Target, bacterial peptide deformylase: MPLKERFKLRIYGDPILRRKTEEIKEFNDSLSSLVERMIKVMFEKDGIGLAAPQVGISKRIAVVLKDNEPKVLINPTVVEASTDMVEEKEGCLSFPEIYEVIKRPRWVKVKAFDLDGKEYLIEGEGLLARALLHEIDHLDGKLIIDYLSPARRAIIKSKMRKLWAK

Starting design, a 73-residue minibinder: NFSEATRKAVEKVLKKAAKKLGYDFKDIKKELDKDMIEVLAAIIDEFEENGPEESKEILQEMKDLLEELEAQQ

Structure prediction before any mutation:
């Protein structure tokens, strides 16, 4: 089956983007296959990160690019973040053509598990820090519109509603 | 292309709606420059969902104005 039929990118309005993700307890071949498919979608859509809810899977899995290499984030948690903050334009594959200035820590340290269930730490600064936090937000049901003024959020919600109407 | 008078009428009603929703009208005004009908429709939707019940007059004013604008296209 083509990836797009079962692994279709979900856009804002889909309830799965707000759902609480389930932590991974078993590190098996099915998980590895899922992650491989997520990485393919991330590259296909020209993204620097992707969270499982964005492809219809309510599991605590994300992938990000670090130095052009995909890194797998199973059950990620932020263990440290800088108090120094950066405002930069941020987009999301689940909000086509929307780019907003989002304030985030300049630096972050994240604890995650790899596909073998081995714990590791990943540190990011600048774009990588932003990507890590963006993907972890998805796993917590938090979206870029949650950082915006109520008025701007209402306008974006309306735009996305029209996309759903097709 | 909408007239300056039309733009002012839209701003006047949206300023009232923004006050009732607890929105900063400055944020709405920025988006009006891009697409006045889209913004008005969006605020109508938000007002229907979250607006105060005692403010139905403002909602109706917005709906009437939206119909007028759409008829001009």
């Amino acid at each position: 089956m083509p990836l797009k039929e079962r692994f279709k990118l979900r856009i804002y309005g889909d309830p799965i983007l707000r759902r609480k993700t389930e932590e991974i307890k078993e590190f098996n071949d099915s998980l590895s296959s899922l992650v491989e498919r997520m990485i393919k979608v991330m590259f296909e859509k020209d993204g620097i990160g992707l969270a499982a809810p964005q492809v219809g899977i309510s599991k605590r899995i994300a992938v990000v690019l670090k130095d052009n290499e995909p890194k797998v984030l199973i059950n990620p948690t932020v263990v440290e973040a800088s108090t120094d903050m950066v405002e930069e334009k941020e987009g999301c594959l689940s909000f086509p053509e929307i780019y907003e200035v989002i304030k985030r820590p300049r630096w972050v340290k994240v604890k995650a598990f790899d596909l073998d269930g081995k714990e590791y730490l990943i540190e990011g600064e600048g774009l990588l820090a932003r990507a890590l936090l963006h993907e972890i937000d998805h796993l917590d049901g938090k979206l870029i519109i949650d950082y915006l003024s109520p008025a701007r959020r209402a306008i974006i919600k309306s735009k996305m509603r029209k996309l759903w109407a097709k | 292309n909408f007239s300056e008078a039309t733009r002012k009428a839209v701003e006047k009603v949206l300023k009232k709606a923004a006050k009732k929703l607890g929105y900063d009208f400055k944020d709405i005004k920025k988006e009006l420059d891009k697409d006045m009908i889209e913004v008005l429709a969006a605020i109508i939707d938000e007002f229907e969902e979250n607006g105060p019940e005692e403010s139905k007059e403002i909602l109706q004013e917005m709906k009437d104005l939206l119909e007028e604008l759409e008829a001009q296209q």

The site comprised the target's loop residue Ser149 and the helical stretch after it. This presented nonpolar Pro150, Ala151, Ala154 and Ile155, polar Ser158, and positively charged Arg152, Lys157, Lys159 and Arg161. Structures and outcomes alike were computed, not measured in an assay. Each candidate was made from the best design so far, called the reference, and compared with it.

The first candidate carried p.Asp45Leu in binder helix 3, where the aspartate had formed a salt bridge with target Arg161. It was likely on par with the reference in predicted binding. Leucine lay against target Ser158, and this packing may have offset the lost charge pair.

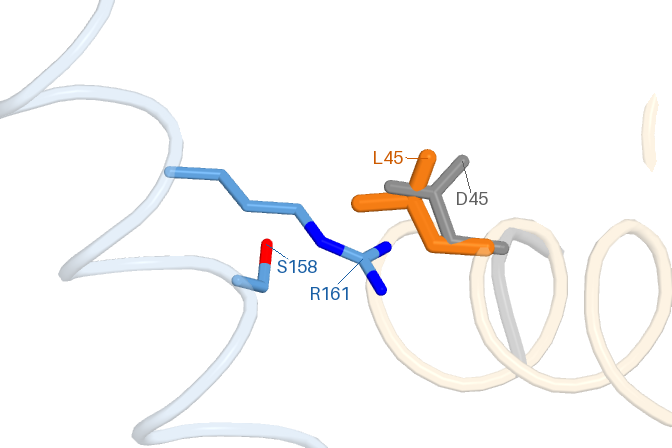
Mutation p.Asp45Leu near Ser158 and Arg161, with the old side chain gray, the new one orange and target residues blue. Each close-up shows one of several predicted models, with close polar atoms joined by dashes; a bond that most other predictions lack is treated as absent in the text.

The next combined p.Tyr23Asn, p.Ala42Asn and p.Glu49Asp. Loop residue Tyr23 had covered target Pro150, Ala151 and Ala154, while in helix 3 Ala42 had rested on Ile155 and Glu49 had grazed Lys157. Modelled with the target, this candidate seemed a far weaker binder and could not be placed reliably. Polar amides at two nonpolar contacts were a plausible cause, although no mutation was isolated.

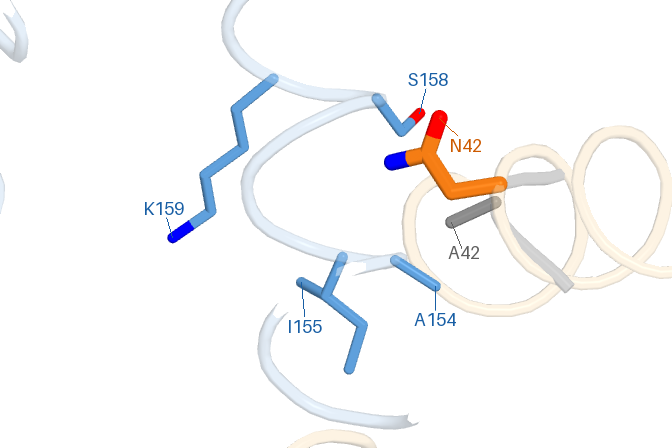
Mutation p.Ala42Asn, overlaid on the reference pose, near target Ala154, Ile155, Ser158 and Lys159.

Mutations p.Glu38Gln and p.Glu46Leu removed two acids from helix 3. Glu38 had lain against target Lys159, and Glu46 had contacted Ala154 and paired with Lys157. Predicted affinity decreased sharply, and no dependable pose emerged. Losing negative charge opposite two lysines probably weakened the attraction.

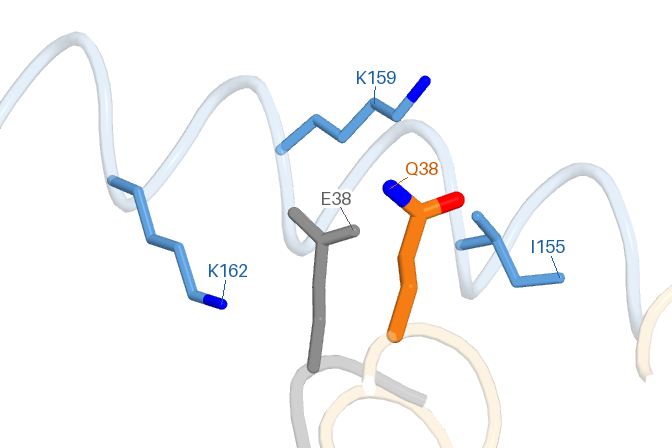
Mutation p.Glu38Gln near target Ile155, Lys159 and Lys162.

Another candidate joined p.Asp27His in helix 2 with p.Val39Met and p.Asp45Lys in helix 3. Asp27 had brushed target Ser149 and Ala151, Val39 had brushed Ile155, and Asp45 had paired with Arg161. It ranked about equally with the reference for predicted binding. The binder adopted a different pose, with His27 against Ala154 and Lys157, Met39 against Ala151 and Ile155, and Lys45 without a stable partner. The new packing may have compensated for the missing salt bridge.

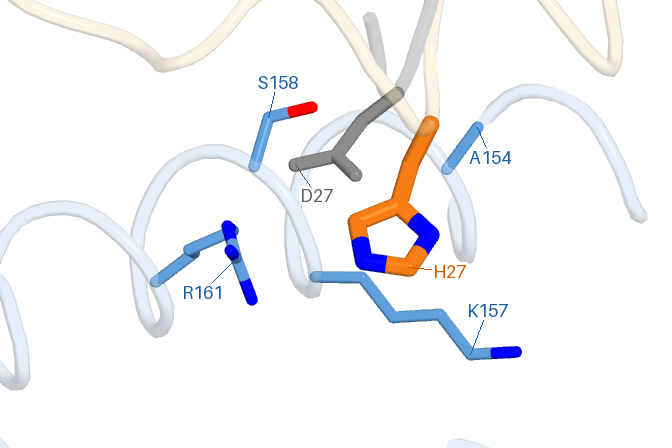
Mutation p.Asp27His, with the old binder overlaid on the new pose, near target Ala154, Lys157, Ser158 and Arg161.

Mutations p.Ile44Thr and p.Asp45Glu altered neighbors in helix 3, of which only Asp45 had held a steady target contact, with Arg161. The pair was predicted to stabilize binding and was carried into the reference. Thr44 stayed off the target, while Glu45 kept the salt bridge. Glutamate's extra methylene may have eased its reach to the arginine, but an indirect contribution from Thr44 could not be excluded.

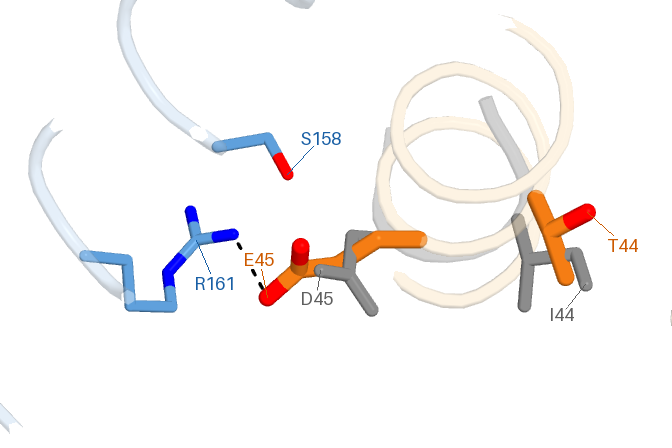
Mutations p.Asp45Glu and p.Ile44Thr near target Ser158 and Arg161.

Mutations p.Glu31Arg and p.Glu45Leu followed. Glu31, in helix 2, had packed against target Arg152 and Ile155 and formed a salt bridge with the former, while Glu45 had paired with Arg161. The model indicated much looser binding than the reference, with no reliable placement. Since leucine at 45 had been tolerated earlier, repulsion between the new Arg31 and target Arg152 was the likelier cause.

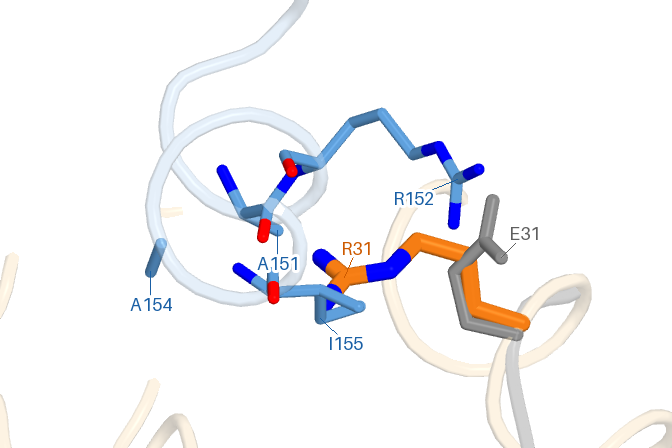
Mutation p.Glu31Arg, overlaid on the reference pose, near target Ala151, Arg152, Ala154 and Ile155.

Two loop mutations came next, p.Tyr23Met and p.Glu53Pro. Tyr23 had rested on target Pro150 and Ala151, whereas Glu53 had no lasting contact. In the modelled complex this candidate appeared a stronger binder, and it became the reference. Met23 covered the same two residues and Pro53 stayed clear of the target, while packing of Glu31 on Arg152 and Glu38 on Lys159 was lost. The contacts did not explain the gain, though methionine's flexibility or proline's stiffening of the loop might have helped.

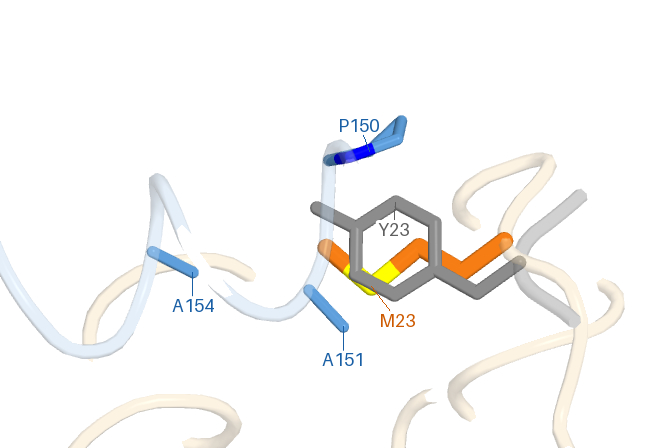
Mutation p.Tyr23Met near target Pro150, Ala151 and Ala154.

Mutations p.Glu45Ile and p.Glu49Leu replaced two helix 3 acids that both paired with target Arg161. Glu45 had also packed against Ser158 and hydrogen-bonded to it. Computed affinity fell far below that of the reference. Both new side chains only skimmed Arg161, and the binder also lost Glu38's packing on Ile155 and Glu46's salt bridge with Lys157. Leaving the arginine with neither acidic partner probably loosened the helix more widely.

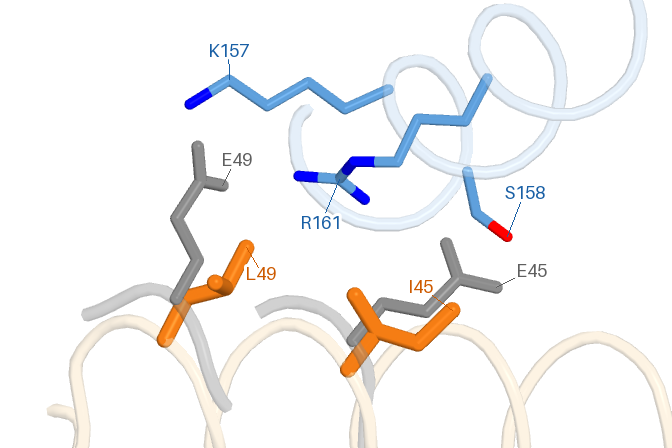
Mutations p.Glu45Ile and p.Glu49Leu near target Lys157, Ser158 and Arg161.

The following candidate carried p.Glu38His, p.Glu45Met and p.Glu49Asp. Glu38 had contacted target Ile155 and paired with Lys159, Glu45 had engaged Ser158 and Arg161, and Glu49 had paired with Arg161. It ranked below the reference for predicted binding. His38 lay against Lys159 and Met45 against Ser158 and Arg161, but of the three only Asp49 formed a salt bridge. Packing apparently did not make up for the combined loss of polar interactions.

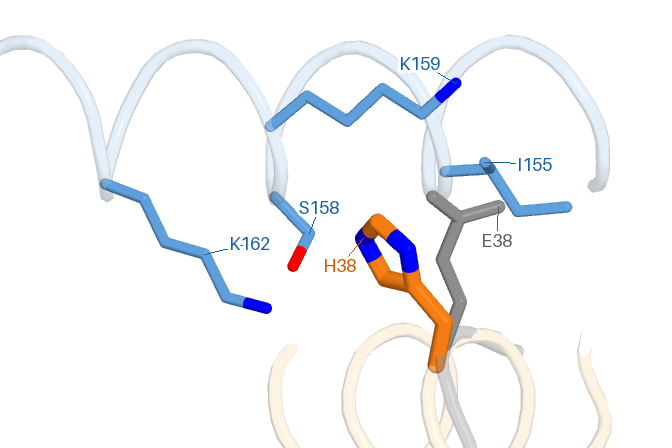
Mutation p.Glu38His near target Ile155, Ser158, Lys159 and Lys162.

Mutations p.Asp27Trp and p.Ala42Arg enlarged two side chains that had rested on target Ser149 and Ile155, respectively. The prediction was strongly destabilizing for binding, and the pose was uncertain. Arginine at 42 would bring bulk and positive charge into a close contact on a basic helix, although crowding by tryptophan could also have contributed.

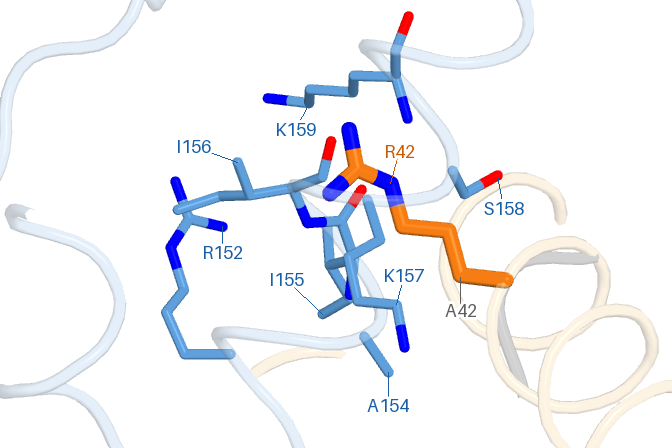
Mutation p.Ala42Arg, overlaid on the reference pose, near target Ile155 and the surrounding Arg152, Ala154, Ser158 and Lys159.

Mutation p.Asn1Gln lengthened the binder's first residue, which had no steady target contact. Predicted binding was comparable to the reference. Gln1 likewise remained off the target. Glu38 lost its contacts with Ile155 and Lys159, suggesting that these were dispensable in this setting.

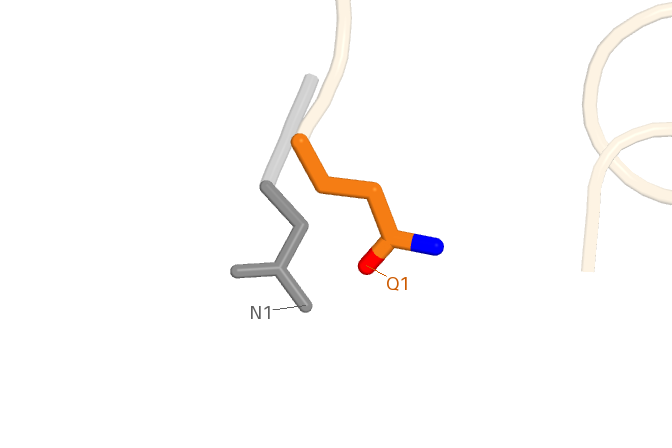
Mutation p.Asn1Gln, with no target residue close enough to be drawn.

Mutation p.Glu45Leu was then tested alone, replacing the glutamate that engaged target Ser158 and Arg161. In the model it seemed no different as a binder, and the reference kept Glu45. Leucine packed against Arg161, while binder Glu46 lost its salt bridge with Lys157. The charge at 45 thus appeared replaceable, perhaps because Glu49 remained available to the arginine.

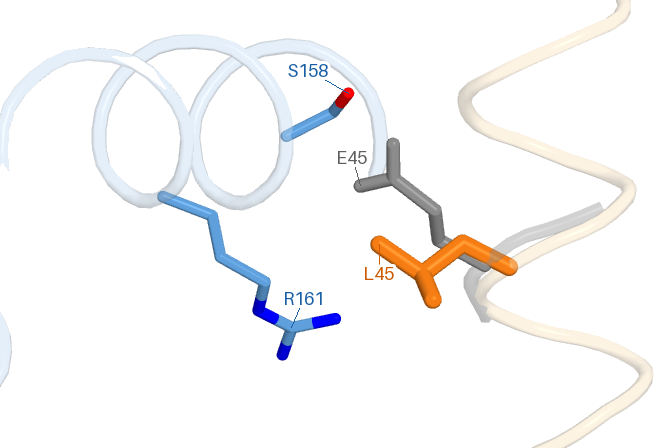
Mutation p.Glu45Leu near target Ser158 and Arg161.

Mutations p.Glu31Met, p.Glu45Ala and p.Glu46Lys were applied together. The three glutamates had paired with target Arg152, Arg161 and Lys157, respectively, and had also contacted Ile155, Ser158 and Ala154. Predicted affinity dropped steeply, and the binder had no well-defined position. Removing three acids while placing a lysine opposite Lys157 probably undid the charge complementarity.

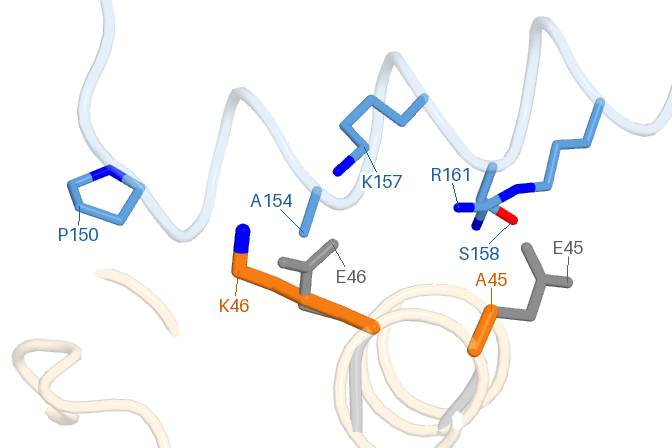
Mutations p.Glu45Ala and p.Glu46Lys, overlaid on the reference pose, near target Ala154, Lys157, Ser158 and Arg161.

Mutation p.Ser55Ala removed a hydroxyl from a binder loop residue with no persistent target contact. It ranked above the reference for predicted binding and was retained. Ala55 made no steady contact either, so the interface offered no explanation. An effect on the binder's own conformation was possible.

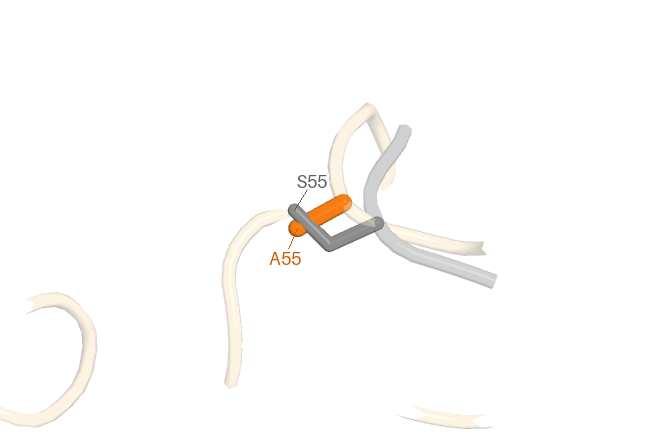
Mutation p.Ser55Ala, with no target residue within drawing range.

Mutations p.Asp24Ser, in a loop, and p.Ala41Gly, in helix 3, changed two residues that had not steadily touched the target. The computed effect on binding was neutral, and neither was kept. Both replacements stayed off the interface, which probably explained the tolerance even though glycine tends to weaken helices.

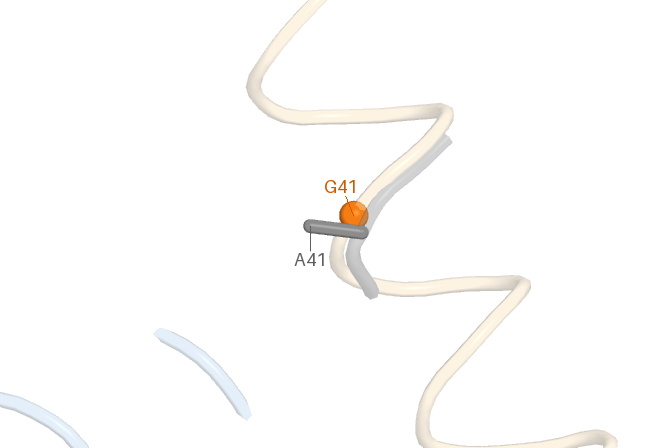
Mutation p.Ala41Gly, with no target residue near enough to appear.

Mutations p.Ile43Leu and p.Glu46Met both lay in helix 3. Ile43 had grazed target Ala154, and Glu46 had packed against it while pairing with Lys157. Binding was predicted to be far looser than in the reference. Leu43 and Met46 preserved the Ala154 contacts, but Lys157 lost its salt bridges with both position 46 and Glu49. This pointed to the charge at 46, consistent with the earlier leucine and lysine candidates, although that position was never changed alone.

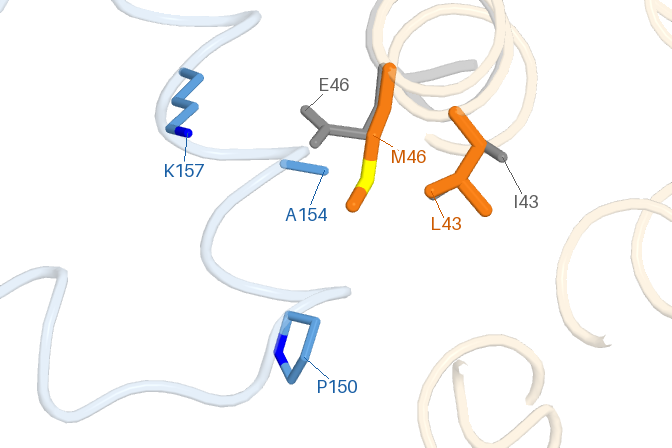
Mutations p.Glu46Met and p.Ile43Leu near target Pro150, Ala154 and Lys157.

Another candidate combined p.Asn1Gln, p.Ile28Val and p.Val39Thr. Asn1 had been off the interface, Ile28 in helix 2 had skimmed target Ala151, and Val39 in helix 3 had skimmed Ile155. The modelled complex suggested a stronger binder, and all three mutations entered the reference. Gln1 and Val28 behaved like their predecessors, but Thr39 packed against Ile155 and Glu31 regained its packing on Arg152. As p.Asn1Gln alone had been neutral, closer seating through positions 28 and 39 was a plausible reason.

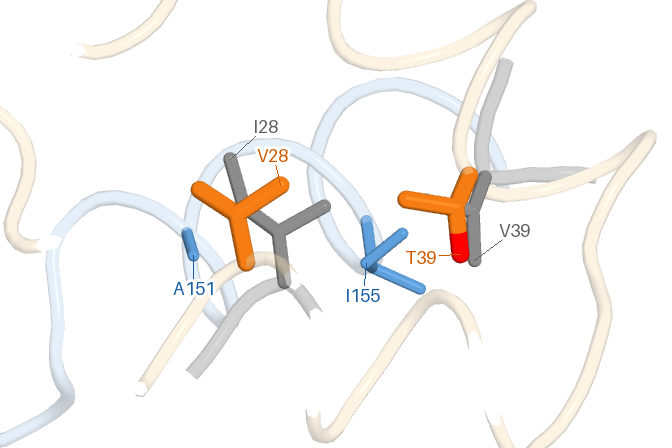
Mutations p.Val39Thr and p.Ile28Val near target Ala151 and Ile155.

Mutation p.Glu31Asp shortened the helix 2 acid that had packed against target Ala151, Arg152 and Ile155 and paired with Arg152. Predicted affinity decreased, so Glu31 was kept. Aspartate preserved the salt bridge and the Ile155 contact but no longer packed against Ala151 or Arg152, and Glu38 lost its contact with Ile155. Charge alone therefore seemed insufficient here, with glutamate's length supplying useful packing.

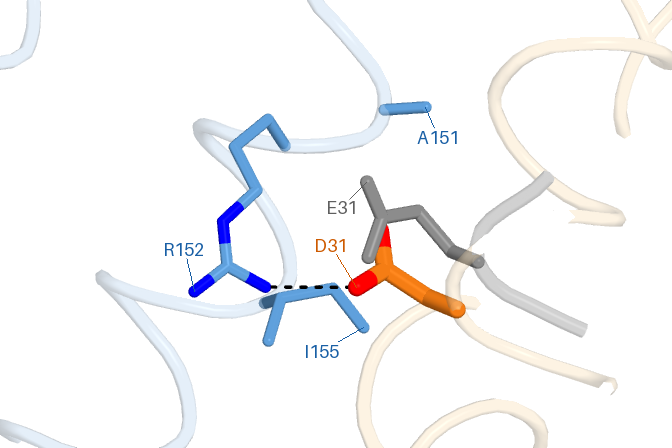
Mutation p.Glu31Asp near target Ala151, Arg152 and Ile155.

The best design carried p.Asn1Gln, p.Tyr23Met, p.Ile28Val, p.Val39Thr, p.Ile44Thr, p.Asp45Glu, p.Glu53Pro and p.Ser55Ala. It ranked far above the starting design for predicted binding, and its interface was modelled with confidence.

Final sequence: QFSEATRKAVEKVLKKAAKKLGMDFKDVKKELDKDMIETLAAITEEFEENGPPEAKEILQEMKDLLEELEAQQ

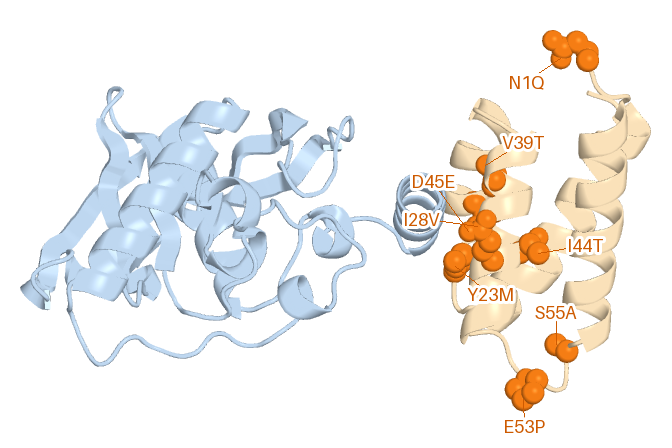
The whole final complex, with the target pale blue, the binder pale orange and side chains differing from the start as orange spheres.

Overall, the predictions favored a binder that met the target's positive charges with glutamates while covering the nonpolar patch between them. Glu31 paired with target Arg152, and its length mattered in the only direct comparison. Glu46 paired with Lys157 and was replaced only in candidates that fared far worse. Glu49 bridged Lys157 and Arg161, while Glu45 engaged Ser158 and Arg161 but could give way to leucine alone. For packing, the favored arrangement placed nonpolar Met23 on target Pro150 and Ala151, Asp27 against Ser149, and compact Thr39 and Ala42 on Ile155, beside Glu38. Binder Lys34 remained near the like-charged Arg152 and was never varied.

Judging largely from combined mutations, the predictions disfavored positive charge at 31, 42 or 46, loss of the acid at 46, and removal of the acids at 45 and 49 together. They also argued against asparagine at the packing positions 23 and 42, bulky replacements at 27 and 42 together, and shortening Glu31.